# Mutating an antibody Fv against an EfeO-type cupredoxin-like protein

Target, from a Gemmatimonadales bacterium: MHRRSWILVFMLLLAGSACGGSRAETPGPDDNPVLVVVTNNYALAMEISVIGAGTTHRLGTVDPGTSGRFTVPPGMIGGGPLEFRANPPPRANERVQAQSGRILVAPGAIVDFVITPRLFNSTATLRP

Starting Fv: VH: EVQLQQSGPELVKPGASVKISCKASGYILYGLPFNWMKQSPEKSLEWIGEIYLGTGKTTDNQKFKAKATLTVDKSSSTAYMQLKSLTSEDSAVYYCARNNLSYWGQGTSVTVSS VL: DIVLTQSPASLAVSLGQRATISCRASESVIYEGVNYLQWYQQKPGQPPKVLIYAADYLKSGVPARFSGSGSGTDFSLNIHPVEEDDIAMYFCQQHLKPPWTFGGGTKLEIK

Numbering runs sequentially along each chain. Binder residues are marked HC (heavy chain) or LC (light chain), and unmarked residues are the target's. All structures and outcomes are computed, and no binding was measured.

At the starting site, the LC covers Ala43, Leu44 and Pro64 and reaches the charged Asp63, Arg91 and Arg118. The HC meets Thr39, Asn41, Tyr42 and the strand from Gly65 to Ser67. Each mutant is compared with its parent, the best design so far.

## HC N100L + LC L96D

HC Asn100 hydrogen-bonds to the Tyr42 backbone, and the LC Leu96 backbone to Arg118. With both mutations, the binder is predicted to bind more tightly and becomes the parent. HC Leu100 rests against Asn41 and Gly65, while LC Asp96 keeps the backbone bond and adds a salt bridge to Arg118. Packing, charge pairing or both may help.

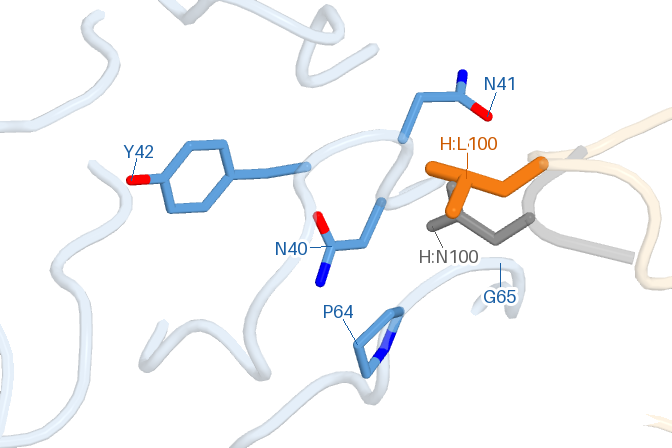
HC N100L near Asn41, Tyr42 and Gly65, with the old side chain gray, the new one orange and target residues blue. Here and below, any dashes link polar atoms that lie close in one sampled model; the description keeps to bonds found in a majority of the models.

## LC Y36I + LC A54I

LC Tyr36 lies against Ala43 and Arg118, hydrogen-bonding to the latter, and LC Ala54 grazes Ala43 and Leu44. The pair is a large predicted setback. No reliable complex emerges, so poor fit of the branched isoleucines is only a guess.

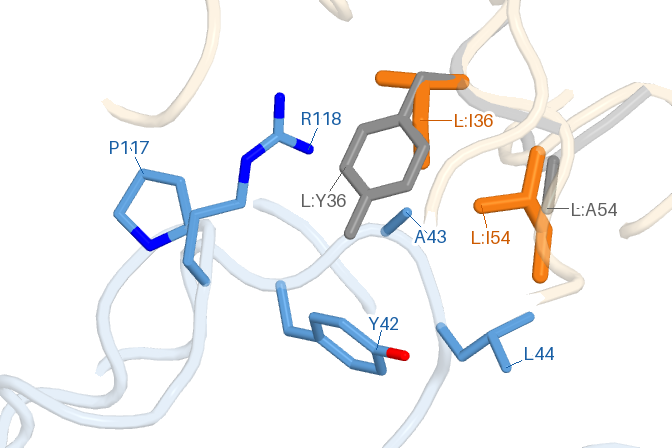
LC Y36I + LC A54I laid onto the parent's pose near Ala43, Leu44 and Arg118.

## HC Y27R + LC Y53W

HC Tyr27 contacts Arg127, and the framework residue LC Tyr53 covers Leu44 and Pro64. The prediction is much weaker binding, with no dependable pose. Arginine may repel Arg127, or tryptophan may be too bulky.

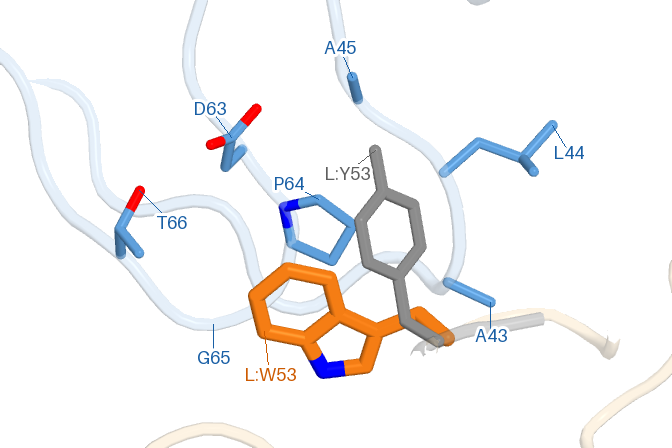
LC Y53W near Leu44 and Pro64.

## HC Y27E + HC L32H + LC K59S

HC Tyr27 touches Arg127, HC Leu32 meets Thr39, Asn41 and Val114, and LC Lys59 brushes Pro64 and Thr66. This mutant is expected to bind less tightly. HC Glu27 pairs with Arg69 and HC His32 hydrogen-bonds to Asn41, but packing against Val114, Asp112 and Arg127 is lost. The polar gains may not repay that loss.

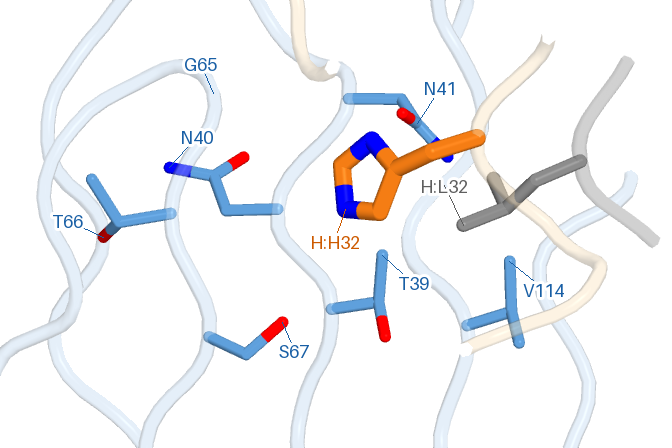
HC L32H near Thr39, Asn41 and Gly65.

## LC Y31H + LC Y53I + LC S60G

LC Tyr31 leans on Arg118, LC Tyr53 covers Leu44 and Pro64, and LC Ser60 hydrogen-bonds to Asp63. Together the mutations are a major computed setback. The binder cannot be placed with confidence, perhaps because three contact points change at once.

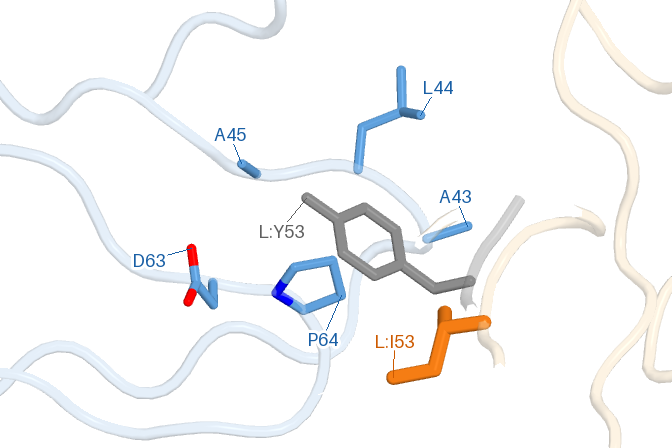
LC Y53I near Leu44, Asp63 and Pro64.

## HC Y103A + LC Y53R

HC Tyr103 skims Gly65 to Ser67, while LC Tyr53 sits on Leu44 and Pro64. Predicted binding is about the same, so the parent stays. LC Arg53 keeps the Pro64 contact, and a shifted pose brings HC Leu32 onto Gly65 and Thr66. Arginine's long, flexible stem may partly replace the ring.

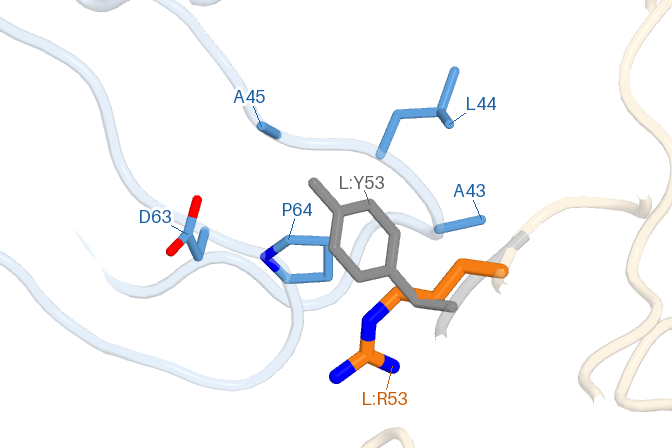
LC Y53R near Leu44 and Pro64.

## HC Y27S + LC G33Y

HC Tyr27 touches Arg127, and LC Gly33 has no lasting partner. With these mutations, the binder is modelled to bind more tightly and becomes the parent. HC Ser27 only grazes Arg69, and LC Tyr33 makes no stable contact. The benefit may be indirect, since HC Asn99 and the HC Gly31 backbone now hydrogen-bond to Asn41.

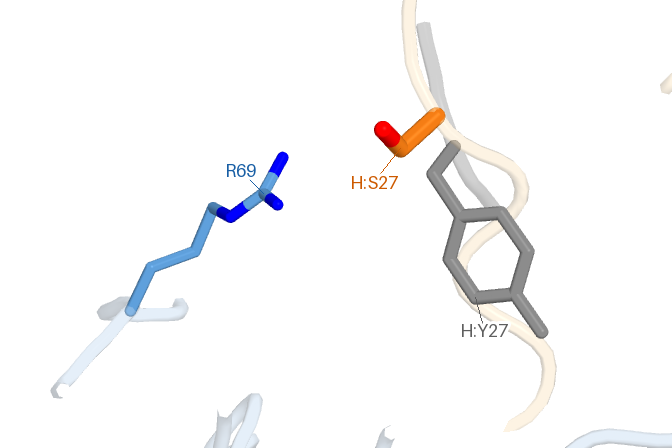
HC Y27S near Arg69, with the old binder laid onto the new pose.

## LC Y31R + LC Y53S

LC Tyr31 contacts Arg118, and LC Tyr53 contacts Leu44 and Pro64. Replacing both is a severe predicted setback that leaves the pose uncertain. Arginine could repel Arg118, and serine may be too small to cover the nonpolar patch.

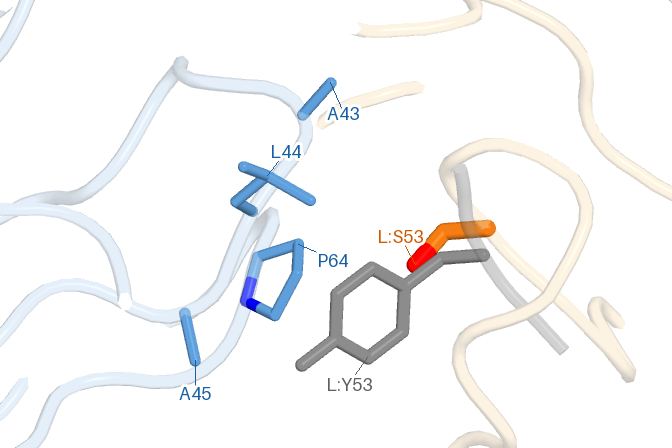
LC Y53S near Leu44 and Pro64.

## HC I28T + LC Y36F

HC Ile28 brushes Arg127, while LC Tyr36 touches Ala43 and hydrogen-bonds to Arg118. Computed binding falls sharply. LC Phe36 lies against Tyr42 and Ala43 but lacks the hydroxyl for Arg118, and HC Asn99 loses its bond to Asn41. These losses may matter in this setting.

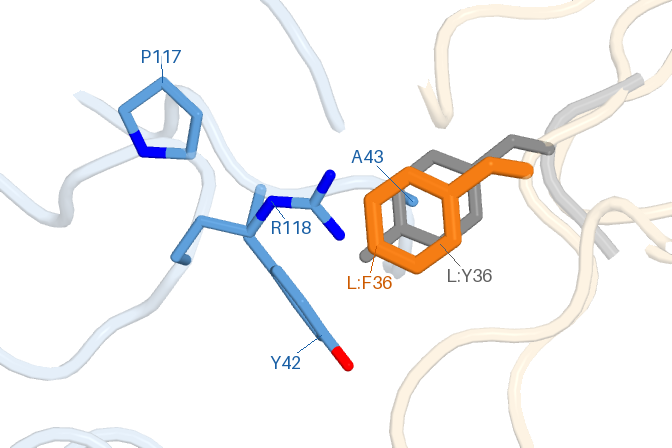
LC Y36F near Tyr42, Ala43 and Arg118.

## HC G31N + HC Y52L + HC L101F

The HC Gly31 backbone bonds to Asn41, HC Tyr52 skims Asn41 and Pro117, and HC Leu101 rests on Pro64. This mutant is predicted to bind less tightly. HC Asn31 just reaches Val114, and the other two new residues make no lasting contact. Losing both hydrogen bonds to Asn41 is a plausible cost.

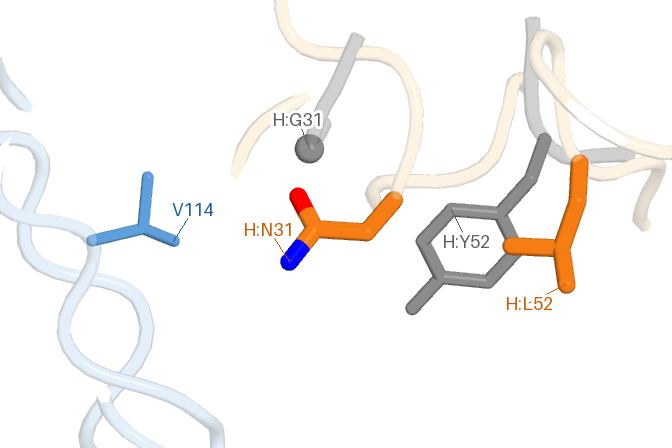
HC G31N + HC Y52L with Val114, the old binder laid onto the new pose.

## HC L29H + HC Y52F + LC D96T

HC Leu29 touches Ser67, HC Tyr52 grazes Asn41 and Pro117, and LC Asp96 pairs with Arg118. The combination is a setback for modelled binding. HC His29 meets Val114, and LC Thr96 keeps only the backbone bond. The missing salt bridge and two lost bonds to Asn41 could each contribute.

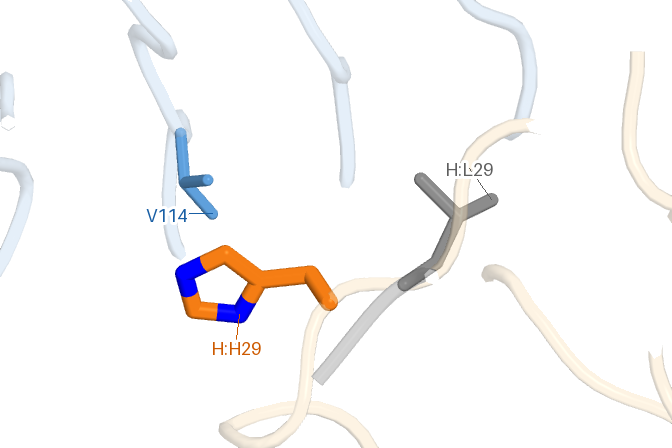
HC L29H near Val114, with the old binder laid onto the new pose.

## HC L32E + LC A54P + LC K59R

HC Leu32 rests on Thr39, LC Ala54 skims Ala43 and Leu44, and LC Lys59 has no regular partner. Predicted binding drops steeply, and no trustworthy pose results. Burying a charge or straining a loop with proline might be responsible.

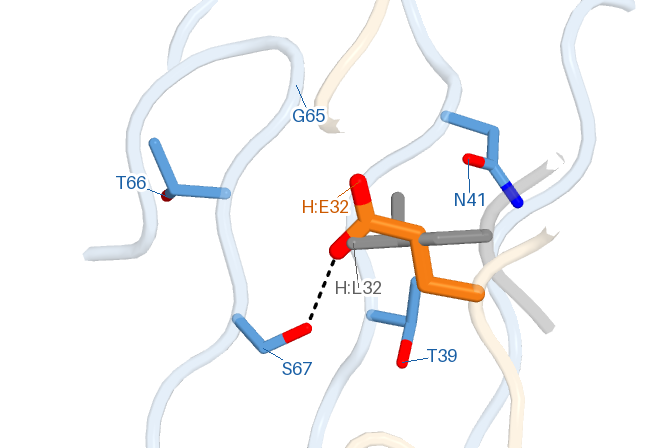
HC L32E near Thr39 and Asn41.

## HC I28T + HC L32W

HC Ile28 grazes Arg127, and HC Leu32 contacts Thr39. With this pair, the binder is expected to bind less tightly. HC Thr28 hydrogen-bonds to Ser67, and HC Trp32 spreads over Thr39 to Asn41 and Gly65. Two hydrogen bonds to Asn41 disappear, possibly displaced by the large ring.

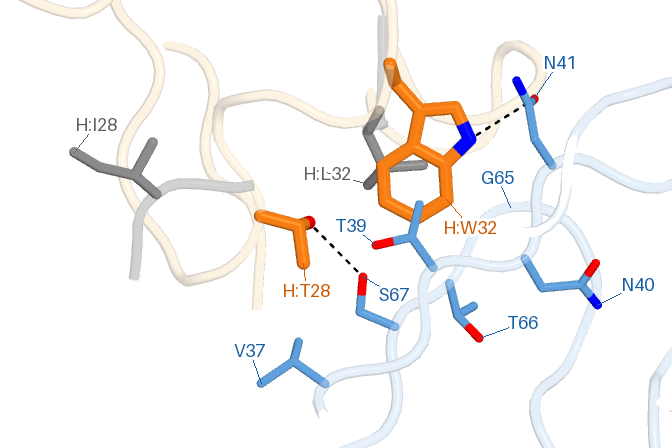
HC I28T + HC L32W near Thr39, Asn41 and Ser67.

## HC I28T + HC P33H + LC Y36F

HC Ile28 and HC Pro33 lightly touch Arg127 and Asn41, respectively, while LC Tyr36 meets Ala43 and bonds to Arg118. The trio is a predicted improvement and gives the new parent. The pose shifts: HC Thr28 meets Ser67, HC Tyr30 reaches Thr39 and Asp112, HC Arg98 touches Thr66, and LC Phe36 covers Tyr42 and Ala43.

HC I28T + LC Y36F fares far worse on the same parent, so HC P33H makes the difference in this combination. HC His33 has no stable target contact, which suggests that replacing proline lets the loop settle differently.

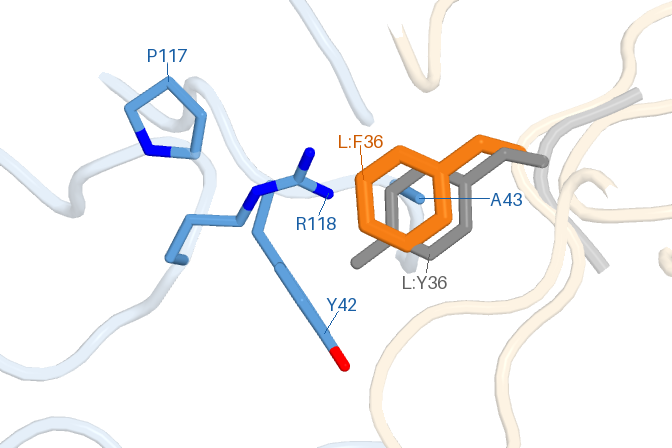
LC Y36F beside Tyr42, Ala43 and Arg118.

## HC S102L + LC Y31D

HC Ser102 sits against Gly65 and bonds to its backbone, and LC Tyr31 leans on Arg118. The prediction is much weaker binding. HC Leu102 touches Pro64 but cannot make serine's bond, while LC Asp31 forms a salt bridge with Arg118. The new charge pair apparently fails to offset what is lost.

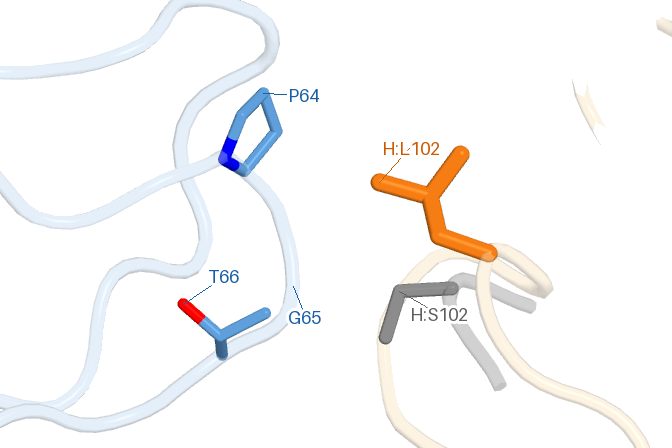
HC S102L near Pro64 and Gly65.

## LC F36W + LC Y53F + LC Y57T

LC Phe36 covers Tyr42 and Ala43, and LC Tyr53 covers Leu44, Ala45 and Pro64. LC Tyr57 contacts Leu44, Pro89 and Arg91 and hydrogen-bonds to Arg91 and Glu94. This mutant is computed to bind far less tightly. LC Trp36 adds Pro117, but LC Phe53 keeps only Pro64 and LC Thr57 only Leu44, which probably outweighs the gain.

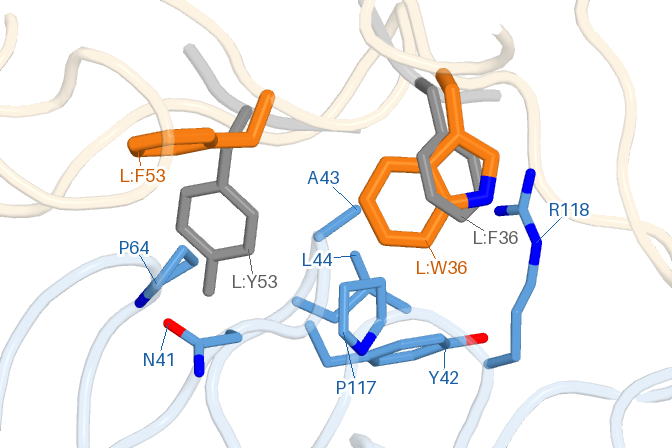
LC F36W + LC Y53F near Tyr42, Ala43, Pro64 and Pro117.

## The final design

The best design carries HC Y27S + HC I28T + HC P33H + HC N100L + LC G33Y + LC Y36F + LC L96D and is predicted to bind far better than the starting Fv.

Final Fv: VH: EVQLQQSGPELVKPGASVKISCKASGSTLYGLHFNWMKQSPEKSLEWIGEIYLGTGKTTDNQKFKAKATLTVDKSSSTAYMQLKSLTSEDSAVYYCARNLLSYWGQGTSVTVSS VL: DIVLTQSPASLAVSLGQRATISCRASESVIYEYVNFLQWYQQKPGQPPKVLIYAADYLKSGVPARFSGSGSGTDFSLNIHPVEEDDIAMYFCQQHDKPPWTFGGGTKLEIK

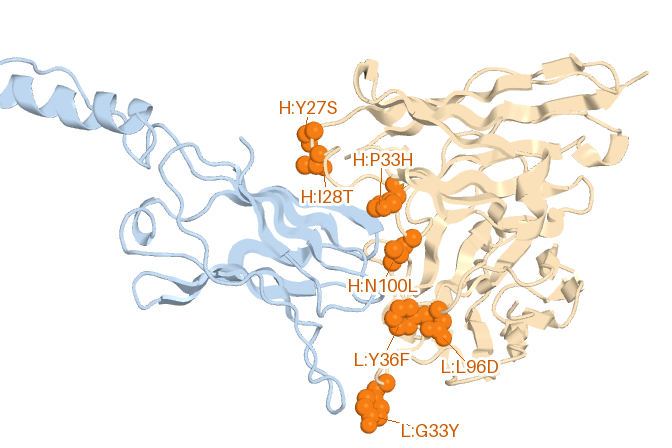
The final complex, with the target pale blue, the binder pale orange and the mutated side chains as orange spheres.

## What this target wants

The predictions favor aromatic cover from Tyr42 to Ala45 and over Pro64, supplied by LC Phe36, LC Tyr53 and LC Tyr57. The target's arginines suit a tyrosine paired with an acid: LC Tyr31 and LC Asp96 at Arg118, and LC Tyr57 and LC Asp56 at Arg91. Around Asn41 and Gly65, the favored design combines packing by HC Leu100 with hydrogen bonds from the small, polar HC Asn99 and HC Ser102. HC Thr28 and LC Phe36 are favored when HC His33 accompanies them.

The predictions discourage replacing LC Tyr31, shrinking LC Tyr57, or putting bulky or polar residues at HC 32. At LC 53, only the arginine mutant holds level. These warnings all come from combined mutations, so no single change takes the blame. Avoid counting on a new salt bridge or a larger ring when it comes at the expense of existing contacts.